# Antibody Fv design against a mercuric transport protein

The target was the mercuric transport protein periplasmic component from Candidatus Heimdallarchaeota archaeon LC_3, or possibly one domain of it.

Target sequence: MLNKKISKFSIFGMNCGNCVRNIRNSLTKIKGIDRVSINFFKKEAEIIFDPKFIQISTITEVINSLGYKGQEIATFELNQ

Starting heavy (HC) and light (LC) variable domains, each numbered sequentially: VH: QVQLVQSGPEVKKPGTSMKISCKASGFSITNRVIQWVRQARGQRLEWIGWIRVDNGLTNYAQKFQERVTITRDMSTSTAYMELSSLRSEDTAVYYCAASTKLNWALQYWGQGTLVTVSS VL: DIQMTQSPSSLSASVGDRVTITCRASQSVNLRLNWYQQKPGRAPKLLIYAADDLQSGVPSRFSGSGSGTDFTLTISSLQPEDFATYYCQQTRSEPYTFGQGTKLEIK

The predicted pose of the binder on its target:
Amino acid sequence: MLNKKISKFSIFGMNCGNCVRNIRNSLTKIKGIDRVSINFFKKEAEIIFDPKFIQISTITEVINSLGYKGQEIATFELNQ
Amino acid sequence: QVQLVQSGPEVKKPGTSMKISCKASGFSITNRVIQWVRQARGQRLEWIGWIRVDNGLTNYAQKFQERVTITRDMSTSTAYMELSSLRSEDTAVYYCAASTKLNWALQYWGQGTLVTVSS
Amino acid sequence: DIQMTQSPSSLSASVGDRVTITCRASQSVNLRLNWYQQKPGRAPKLLIYAADDLQSGVPSRFSGSGSGTDFTLTISSLQPEDFATYYCQQTRSEPYTFGQGTKLEIK
Repeated sequence: MLNKKISKFSIFGMNCGNCVRNIRNSLTKIKGIDRVSINFFKKEAEIIFDPKFIQISTITEVINSLGYKGQEIATFELNQ
Repeated sequence: QVQLVQSGPEVKKPGTSMKISCKASGFSITNRVIQWVRQARGQRLEWIGWIRVDNGLTNYAQKFQERVTITRDMSTSTAYMELSSLRSEDTAVYYCAASTKLNWALQYWGQGTLVTVSS
Repeated sequence: DIQMTQSPSSLSASVGDRVTITCRASQSVNLRLNWYQQKPGRAPKLLIYAADDLQSGVPSRFSGSGSGTDFTLTISSLQPEDFATYYCQQTRSEPYTFGQGTKLEIK
């Protein structure tokens, strides 16, 4: 509704199906993250979030703390 | 030891204001969200608002929007909540609590401050 | 506002019992559901955050489950120190509302 954003991340080290579930569940628990969509084959995540509560650098830090390497590819305003 | 220490109880007349302090010791509040909650006798907890300590951003429940101000002083690791235009139904124990910026659960709680509003 | 409804409002149980308390939200809160314990005259204490994550220092007999609108707090083997009032809270959408509480009493 307000100024939400959608970011695409590349995620290195995501080598199994359990990785997808682990990353999705951990990110979904964070305040300000609305939706996490992961493409296992492209090694990418698409994340809708509210920048009032969380920033890209923090999302990256969480991905890295889970044992992967996350890198923001692109970020856009979500028109909805 | 990690704790939040609140200012002491207050007795106030209707129409006046009260201001409660909430001082952290044993930890830094710099990367925290400080939230305020109250509880009237025999009733459920009621959320009032929050302050993000690092940037001073606040938000309040609509019910309190016109009467509440939450502030912080990073140099003393202290947050404050001021409630104006007090009414008898504002009589409650007021709590501050600290959250991380990630999960926003109320991790550390102050001891509570009883504010009694009576004529 | 998201209404939080706990069941039961009170219950009596014996030491050693398995106790289950439920919390229902009027709309989805995803996983943004916390559980607190409060004893008379004391501040609440965080038990569970993010629906099922155990807060540091909380005994493992406490567990949480659920997502969306229906959540459960379970105490697997009740201890004397567990007699208290329990509250759920959602932190999905402001105002961050609490349930009405469940008072757990000794039988």

All structures and binding outcomes here were computed, not measured.

## Round 1

With HC arginine 52 to methionine (CDR-H2) and LC threonine 91 to isoleucine (CDR-L3), predicted affinity rose. HC Arg52 had hydrogen-bonded to the backbone of target Phe53, whereas methionine lay against that residue, a plausible match for its nonpolar ring. LC Ile91 kept the backbone hydrogen bond to target Lys31. LC Arg92 lost its own bond to that lysine, and HC Trp50 left target Lys52. Both swaps entered the baseline, with neither separately credited.

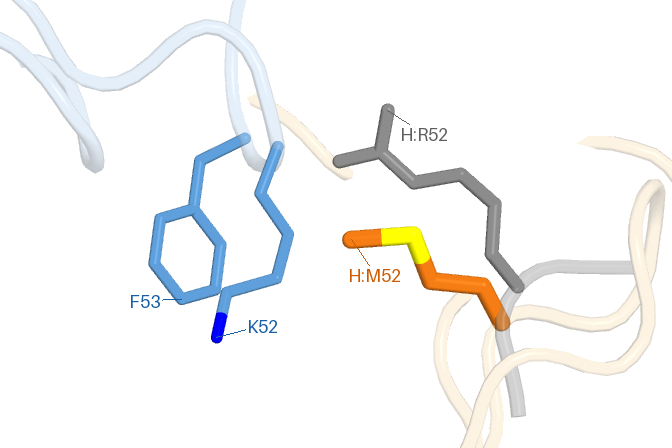
HC arginine 52 to methionine beside target Lys52 and Phe53, with the old side chain gray, the new one orange and target residues blue. Only one of the repeated predictions is pictured each time, with dashes for its possible hydrogen bonds; the text follows the consensus of the predictions, so the two can differ.

## Round 2

HC leucine 102 to tyrosine (CDR-H3) and LC tyrosine 96 to valine (CDR-L3) came out far behind in the prediction. Both original residues had hydrogen-bonded to target Lys31, HC Leu102 from backbone to backbone. The variant could not be placed reliably on the target, so there were no new contacts to interpret. The baseline stood.

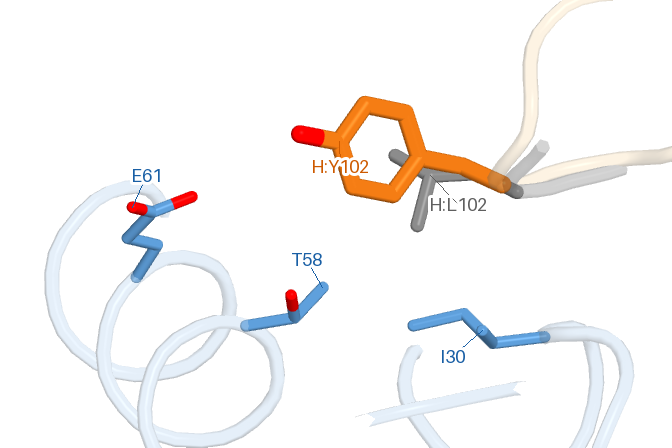
HC leucine 102 to tyrosine, with target Ile30, Thr58 and Glu61.

## Round 3

Predicted binding was stronger after HC threonine 100 to asparagine (CDR-H3) and LC asparagine 30 to glutamine (CDR-L1). Neither residue at HC 100 touched the target consistently, and LC Gln30, like the asparagine, only grazed target Thr28 and Asp34. The contacts did not explain the gain. Both swaps were carried forward.

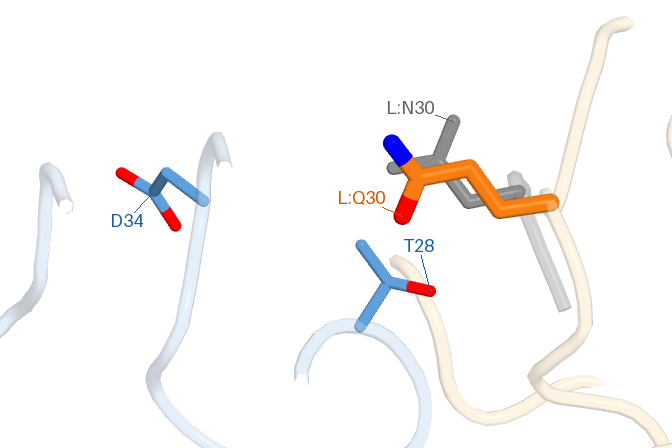
LC asparagine 30 to glutamine, with target Thr28 and Asp34.

## Round 4

HC leucine 57 to methionine (CDR-H2) and LC aspartate 52 to lysine (CDR-L2) lowered predicted affinity. Methionine rested against target Lys52 as leucine had. The LC swap removed a salt bridge to target Lys29, and LC Leu31 also lost touch with that helix residue. Replacing an acid with a positive charge near a lysine was the likelier cost. Neither swap was kept.

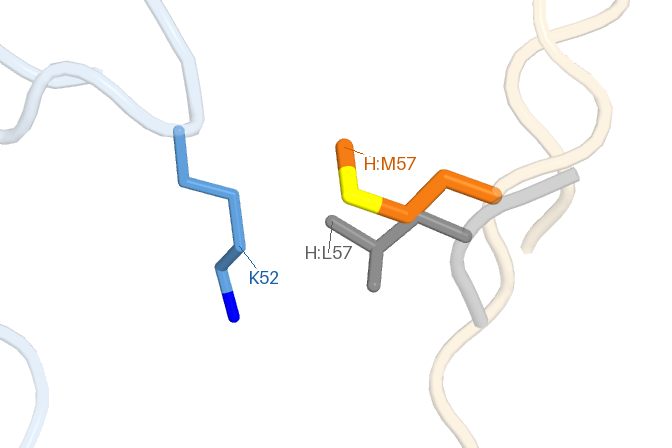
HC leucine 57 to methionine, with target Lys52.

## Round 5

After LC alanine 50 to isoleucine (CDR-L2) and LC tyrosine 96 to proline, predicted binding was much weaker. LC Ile50 still met target Lys29, but LC Leu31 no longer did. Proline lost the tyrosine's contact with target Lys31, while LC Glu94 gained one with target Phe53. Removing the aromatic ring beside Lys31 may have hurt, as may the extra bulk beside Lys29. The baseline was unchanged.

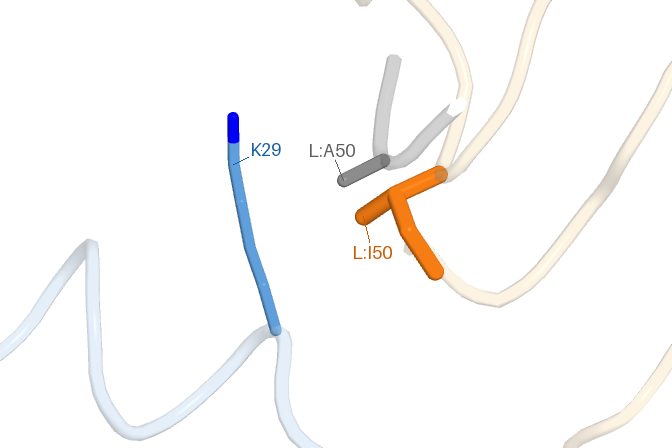
LC alanine 50 to isoleucine, with target Lys29.

## Round 6

HC leucine 102 to tyrosine, paired with LC aspartate 53 to glutamate (CDR-L2), came out behind in the prediction. Tyrosine kept the backbone bond to target Lys31 and reached target Thr58 and Val62. Glutamate preserved the salt bridge to target Lys29 and added packing there. LC Arg32 also bonded to the backbone of Lys29, and HC Trp50 returned to target Lys52. These added contacts did not account for the decline, and the pair was dropped.

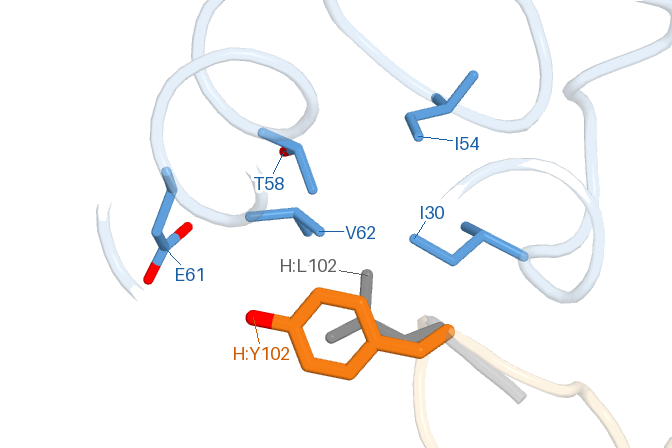
HC leucine 102 to tyrosine, with target Ile30, Ile54, Thr58, Glu61 and Val62.

## Round 7

LC aspartate 53 to serine and LC isoleucine 91 to glutamate left predicted affinity about level. Serine reduced the salt bridge with target Lys29 to a hydrogen bond, while glutamate kept the backbone bond to target Lys31 and added a salt bridge. LC Arg92 came near the like charge of target Lys4, and LC Arg32 lost its bond to target Thr28. Gains and losses may have cancelled. The baseline stayed.

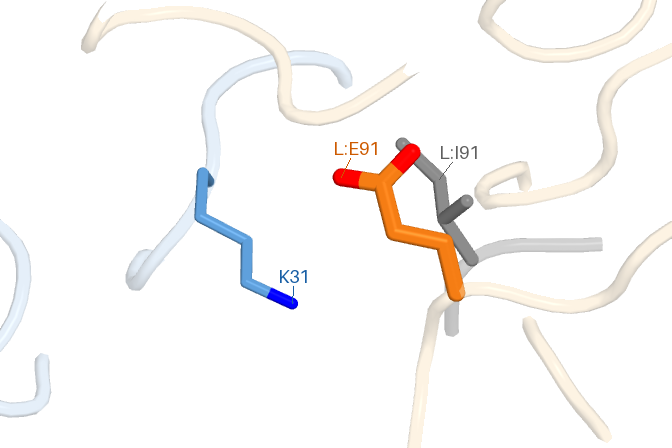
LC isoleucine 91 to glutamate, with target Lys31.

## Round 8

HC leucine 57 to glutamine made little difference to predicted binding. Leucine had leaned on target Lys52; glutamine only brushed it, and HC Trp50 took up contact there. This suggested that the leucine's packing was dispensable or easily replaced. The swap was not adopted.

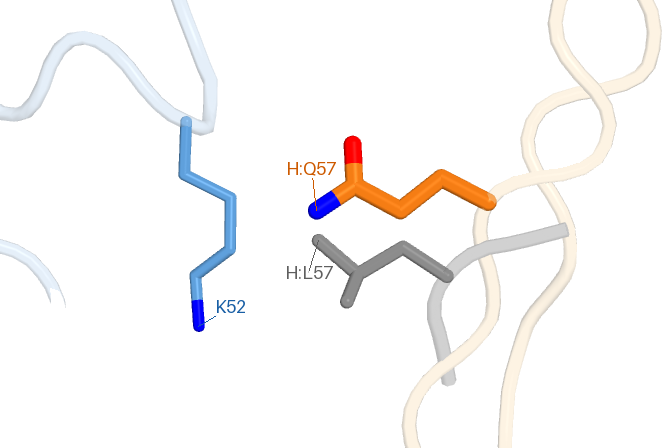
HC leucine 57 to glutamine, with target Lys52.

## Round 9

With HC leucine 102 to tyrosine alone, predicted affinity fell. The backbone bond to target Lys31 survived, and tyrosine added packing against target Thr58 and a hydrogen bond to target Glu61. The contacts did not explain the loss, though a larger, more polar side chain may have fitted less well. This swap could have accounted for the decline in round 6. Leucine stayed.

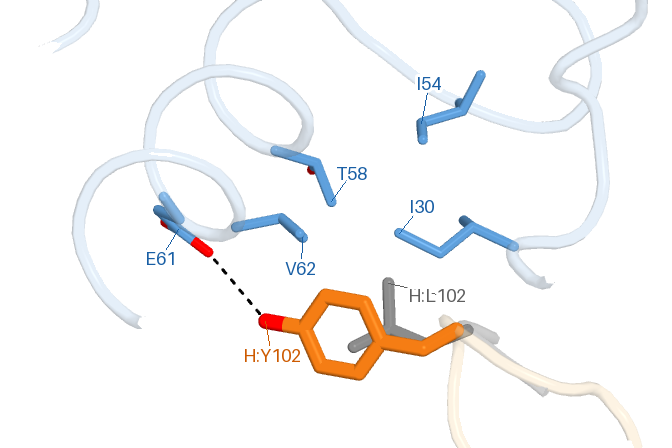
HC leucine 102 to tyrosine, with target Ile30, Ile54, Thr58, Glu61 and Val62.

## Round 10

LC arginine 32 to glutamine (CDR-L1) and LC tyrosine 96 to phenylalanine came out ahead in the prediction. Arginine had hydrogen-bonded to the backbone of target Thr28, Ile30 and Ile33; glutamine reached only Thr28. However, LC Arg92 now bonded to target Lys31 and the Ile33 backbone, and LC Gln30 settled against Thr28. LC Phe96 lay against Lys31 without the tyrosine's hydrogen bond, suggesting that the ring mattered more than the hydroxyl. The pair joined the baseline, its individual effects unresolved.

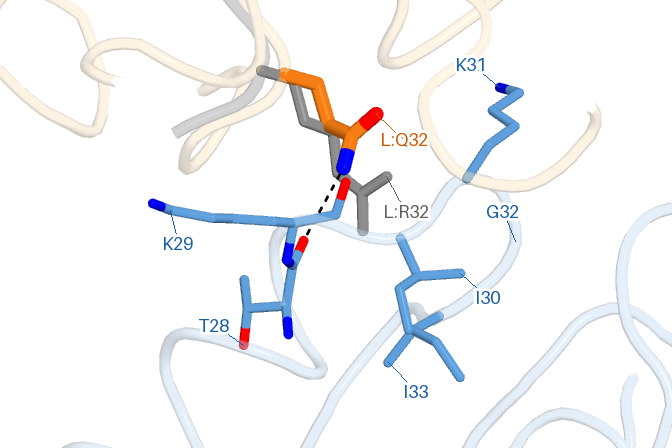
LC arginine 32 to glutamine, with target Thr28, Lys29, Ile30, Lys31, Gly32 and Ile33.

## Round 11

Predicted affinity fell sharply with HC leucine 102 to aspartate. The backbone bond to target Lys31 remained, and the only contact lost was between LC Gln30 and target Thr28, which hardly explained so large a drop. Together with the tyrosine result, this suggested a preference for a medium-sized nonpolar side chain, perhaps because a charge there was costly to shield from water. The baseline kept leucine.

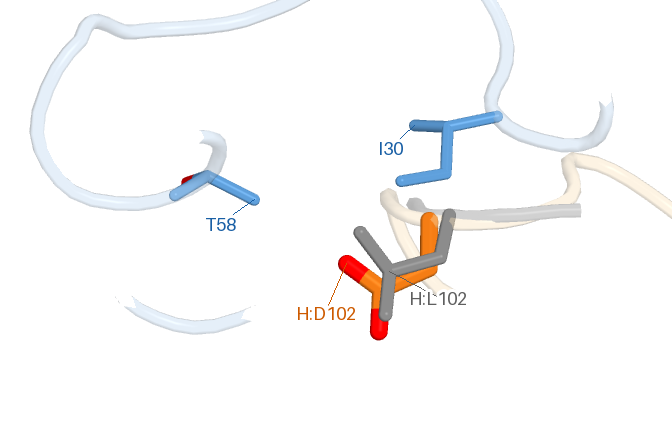
HC leucine 102 to aspartate, with target Ile30 and Thr58.

## Round 12

LC aspartate 52 to tyrosine and LC glutamate 94 to valine (CDR-L3) made predicted binding far weaker. Tyrosine gave up the salt bridge to target Lys29 and found no lasting replacement, while valine, like glutamate, only skimmed target Phe53. LC Leu31 left Lys29, and LC Gln30 left target Thr28 and Asp34. HC Trp50 and Leu102 gained contact with target Lys52 and Ile30, respectively. Losing the acid beside Lys29 again seemed the likelier cause, and both swaps were discarded.

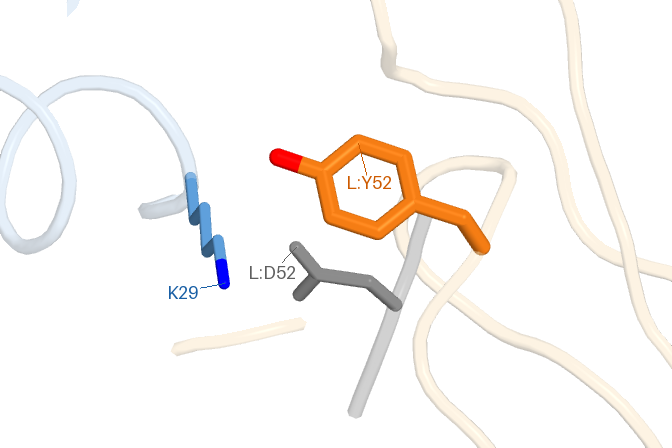
LC aspartate 52 to tyrosine, with target Lys29.

## Round 13

The combination of LC leucine 31 to valine (CDR-L1) and LC isoleucine 91 to tryptophan came out behind in the prediction. Leucine had spanned target Asn25, Thr28 and Lys29 along the helix, and the shorter valine missed Asn25. Tryptophan retained the backbone bond to target Lys31 and added packing, but LC Gln30 slipped off Thr28. Reduced helix coverage or crowding by the large ring could have been responsible. The baseline held.

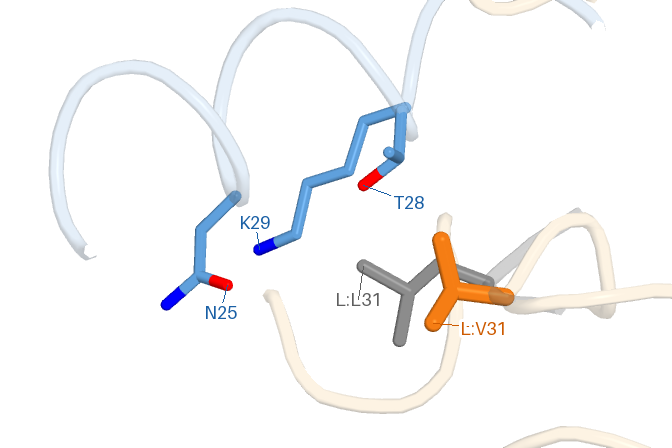
LC leucine 31 to valine, with target Asn25, Thr28 and Lys29.

## Round 14

Predicted binding weakened with LC leucine 31 to glutamine and LC aspartate 53 to glycine. Glutamine hydrogen-bonded to target Thr28 and still touched Lys29, but lost Asn25. Glycine abandoned the salt bridge to Lys29. LC Gln32 gained contact with target Lys31, while LC Gln30 and Arg92 let go of target Thr28 and Ile33, respectively. Either swap could have loosened the hold on the helix, and neither was retained.

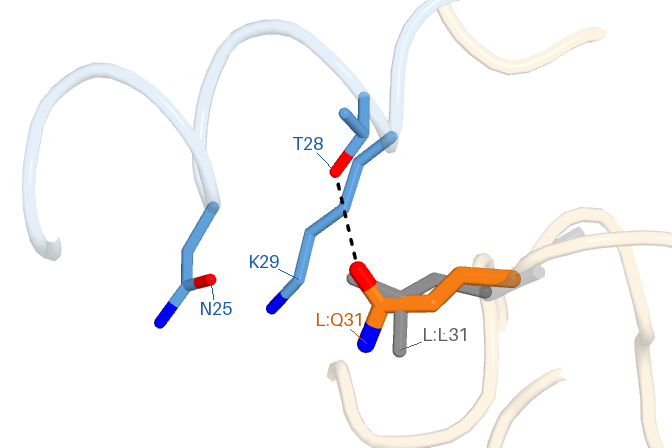
LC leucine 31 to glutamine, with target Asn25, Thr28 and Lys29.

## Round 15

HC methionine 52 to valine lowered predicted affinity. Methionine had lain against target Phe53, whereas valine made no consistent contact, and LC Arg92 lost its bond to the target Ile33 backbone. Being nonpolar was apparently not enough: the side chain probably also needed the length to reach the ring. Methionine remained.

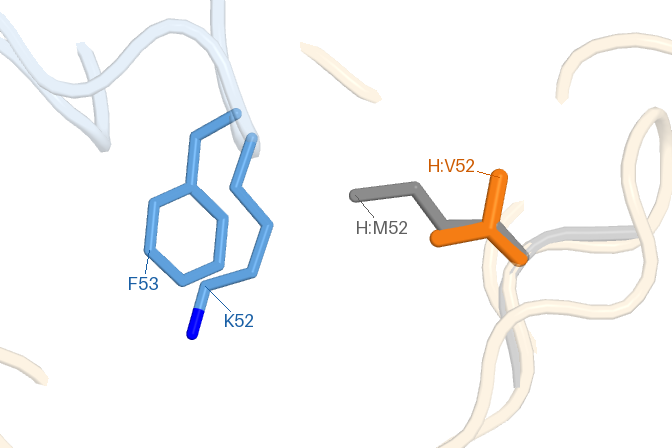
HC methionine 52 to valine, with target Lys52 and Phe53.

## Round 16

LC alanine 50 to proline and LC aspartate 52 to asparagine came out far behind in the prediction. Proline still touched target Lys29, and asparagine replaced the salt bridge to it with a hydrogen bond. The missing charge may have mattered, or proline may have strained CDR-L2. The baseline kept both original residues.

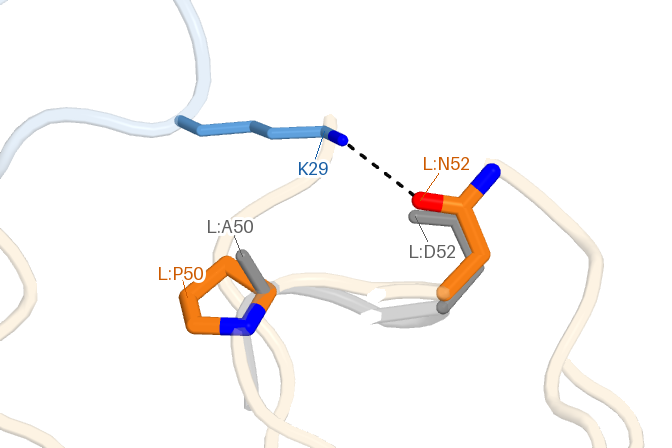
LC alanine 50 to proline and LC aspartate 52 to asparagine, with target Lys29.

## Round 17

With LC glutamine 32 to lysine, predicted affinity rose. Lysine kept the hydrogen bond to the backbone of target Thr28 and added one to that of Ile33, and LC Ile91 came to rest against target Lys31. LC Arg92 gave up its Ile33 bond and a salt bridge to target Asp34. A compact charged tip on a flexible chain probably suited the backbone carbonyls where the helix ran into the loop. The swap entered the baseline.

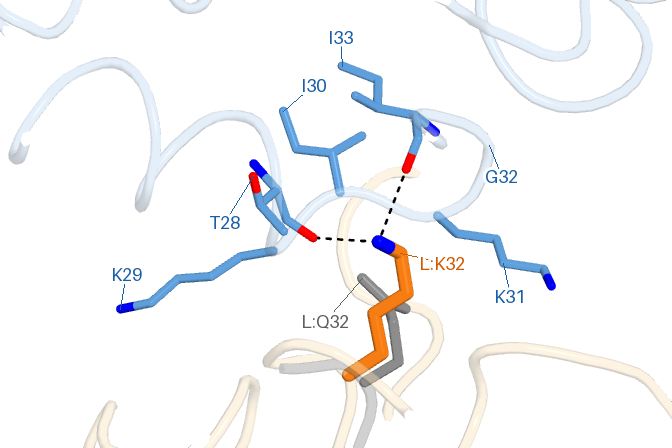
LC glutamine 32 to lysine, with target Thr28, Lys29, Ile30, Lys31, Gly32 and Ile33.

## Round 18

Predicted binding was weaker after HC methionine 52 to histidine and LC isoleucine 91 to phenylalanine. Histidine lost the contact with target Phe53, while phenylalanine preserved both the backbone bond and the packing at target Lys31. The lost Phe53 contact echoed round 15, although the larger LC residue could also have contributed. Neither swap was kept.

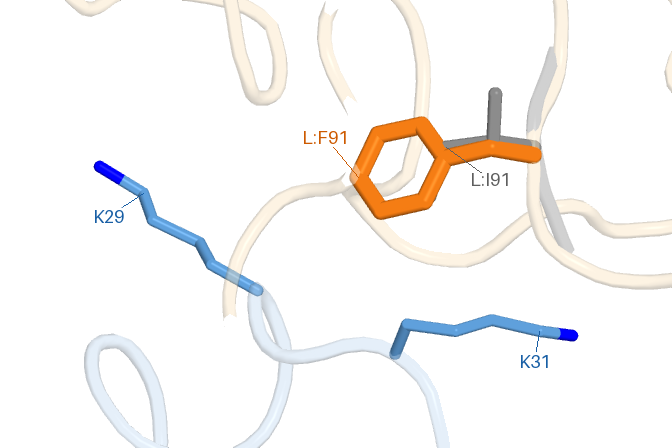
LC isoleucine 91 to phenylalanine, with target Lys29 and Lys31.

## Final design

The best design was the round 17 baseline, which came out far ahead of the start in the prediction and had a confidently modelled interface. It carried HC Met52 and Asn100, and LC Gln30, Lys32, Ile91 and Phe96.

Final sequence: VH: QVQLVQSGPEVKKPGTSMKISCKASGFSITNRVIQWVRQARGQRLEWIGWIMVDNGLTNYAQKFQERVTITRDMSTSTAYMELSSLRSEDTAVYYCAASNKLNWALQYWGQGTLVTVSS VL: DIQMTQSPSSLSASVGDRVTITCRASQSVQLKLNWYQQKPGRAPKLLIYAADDLQSGVPSRFSGSGSGTDFTLTISSLQPEDFATYYCQQIRSEPFTFGQGTKLEIK

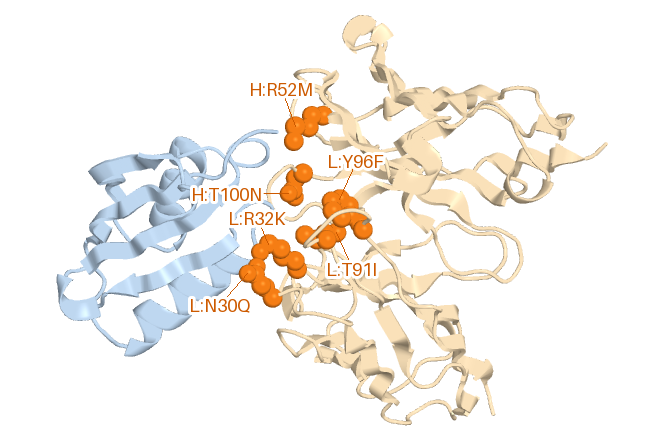
The whole final complex, with the target pale blue, the binder pale orange and side chains that differ from the start as orange spheres.

## What the predictions favored

The predictions favored enclosing target Lys31 with backbone hydrogen bonds from HC Leu102, LC Ile91 and LC Arg92, and nonpolar surface from HC Trp104, LC Ile91 and LC Phe96. At HC 102, leucine beat tyrosine and especially aspartate, even though the backbone bond persisted. Designs without an aromatic ring at LC 96, or with one at LC 91, fell behind, though always alongside another swap.

Around target Lys29, the favored arrangement was aspartate at LC 52 and 53, a small alanine at LC 50, and leucine at LC 31 along the helix. Every design lacking LC Asp52 had weaker predicted binding, again in paired swaps, while LC 53 appeared more tolerant. At LC 32, lysine was preferred to glutamine, bonding to the backbone of target Thr28 and Ile33.

Target Phe53 appeared to want a long, flexible, nonpolar side chain at HC 52, supported by HC Trp50 and Trp104; valine and histidine did not hold that contact. Overall, the predictions argued against shortening HC Met52, removing the acid at LC 52, or putting a polar or charged side chain at HC 102, even one that added contacts.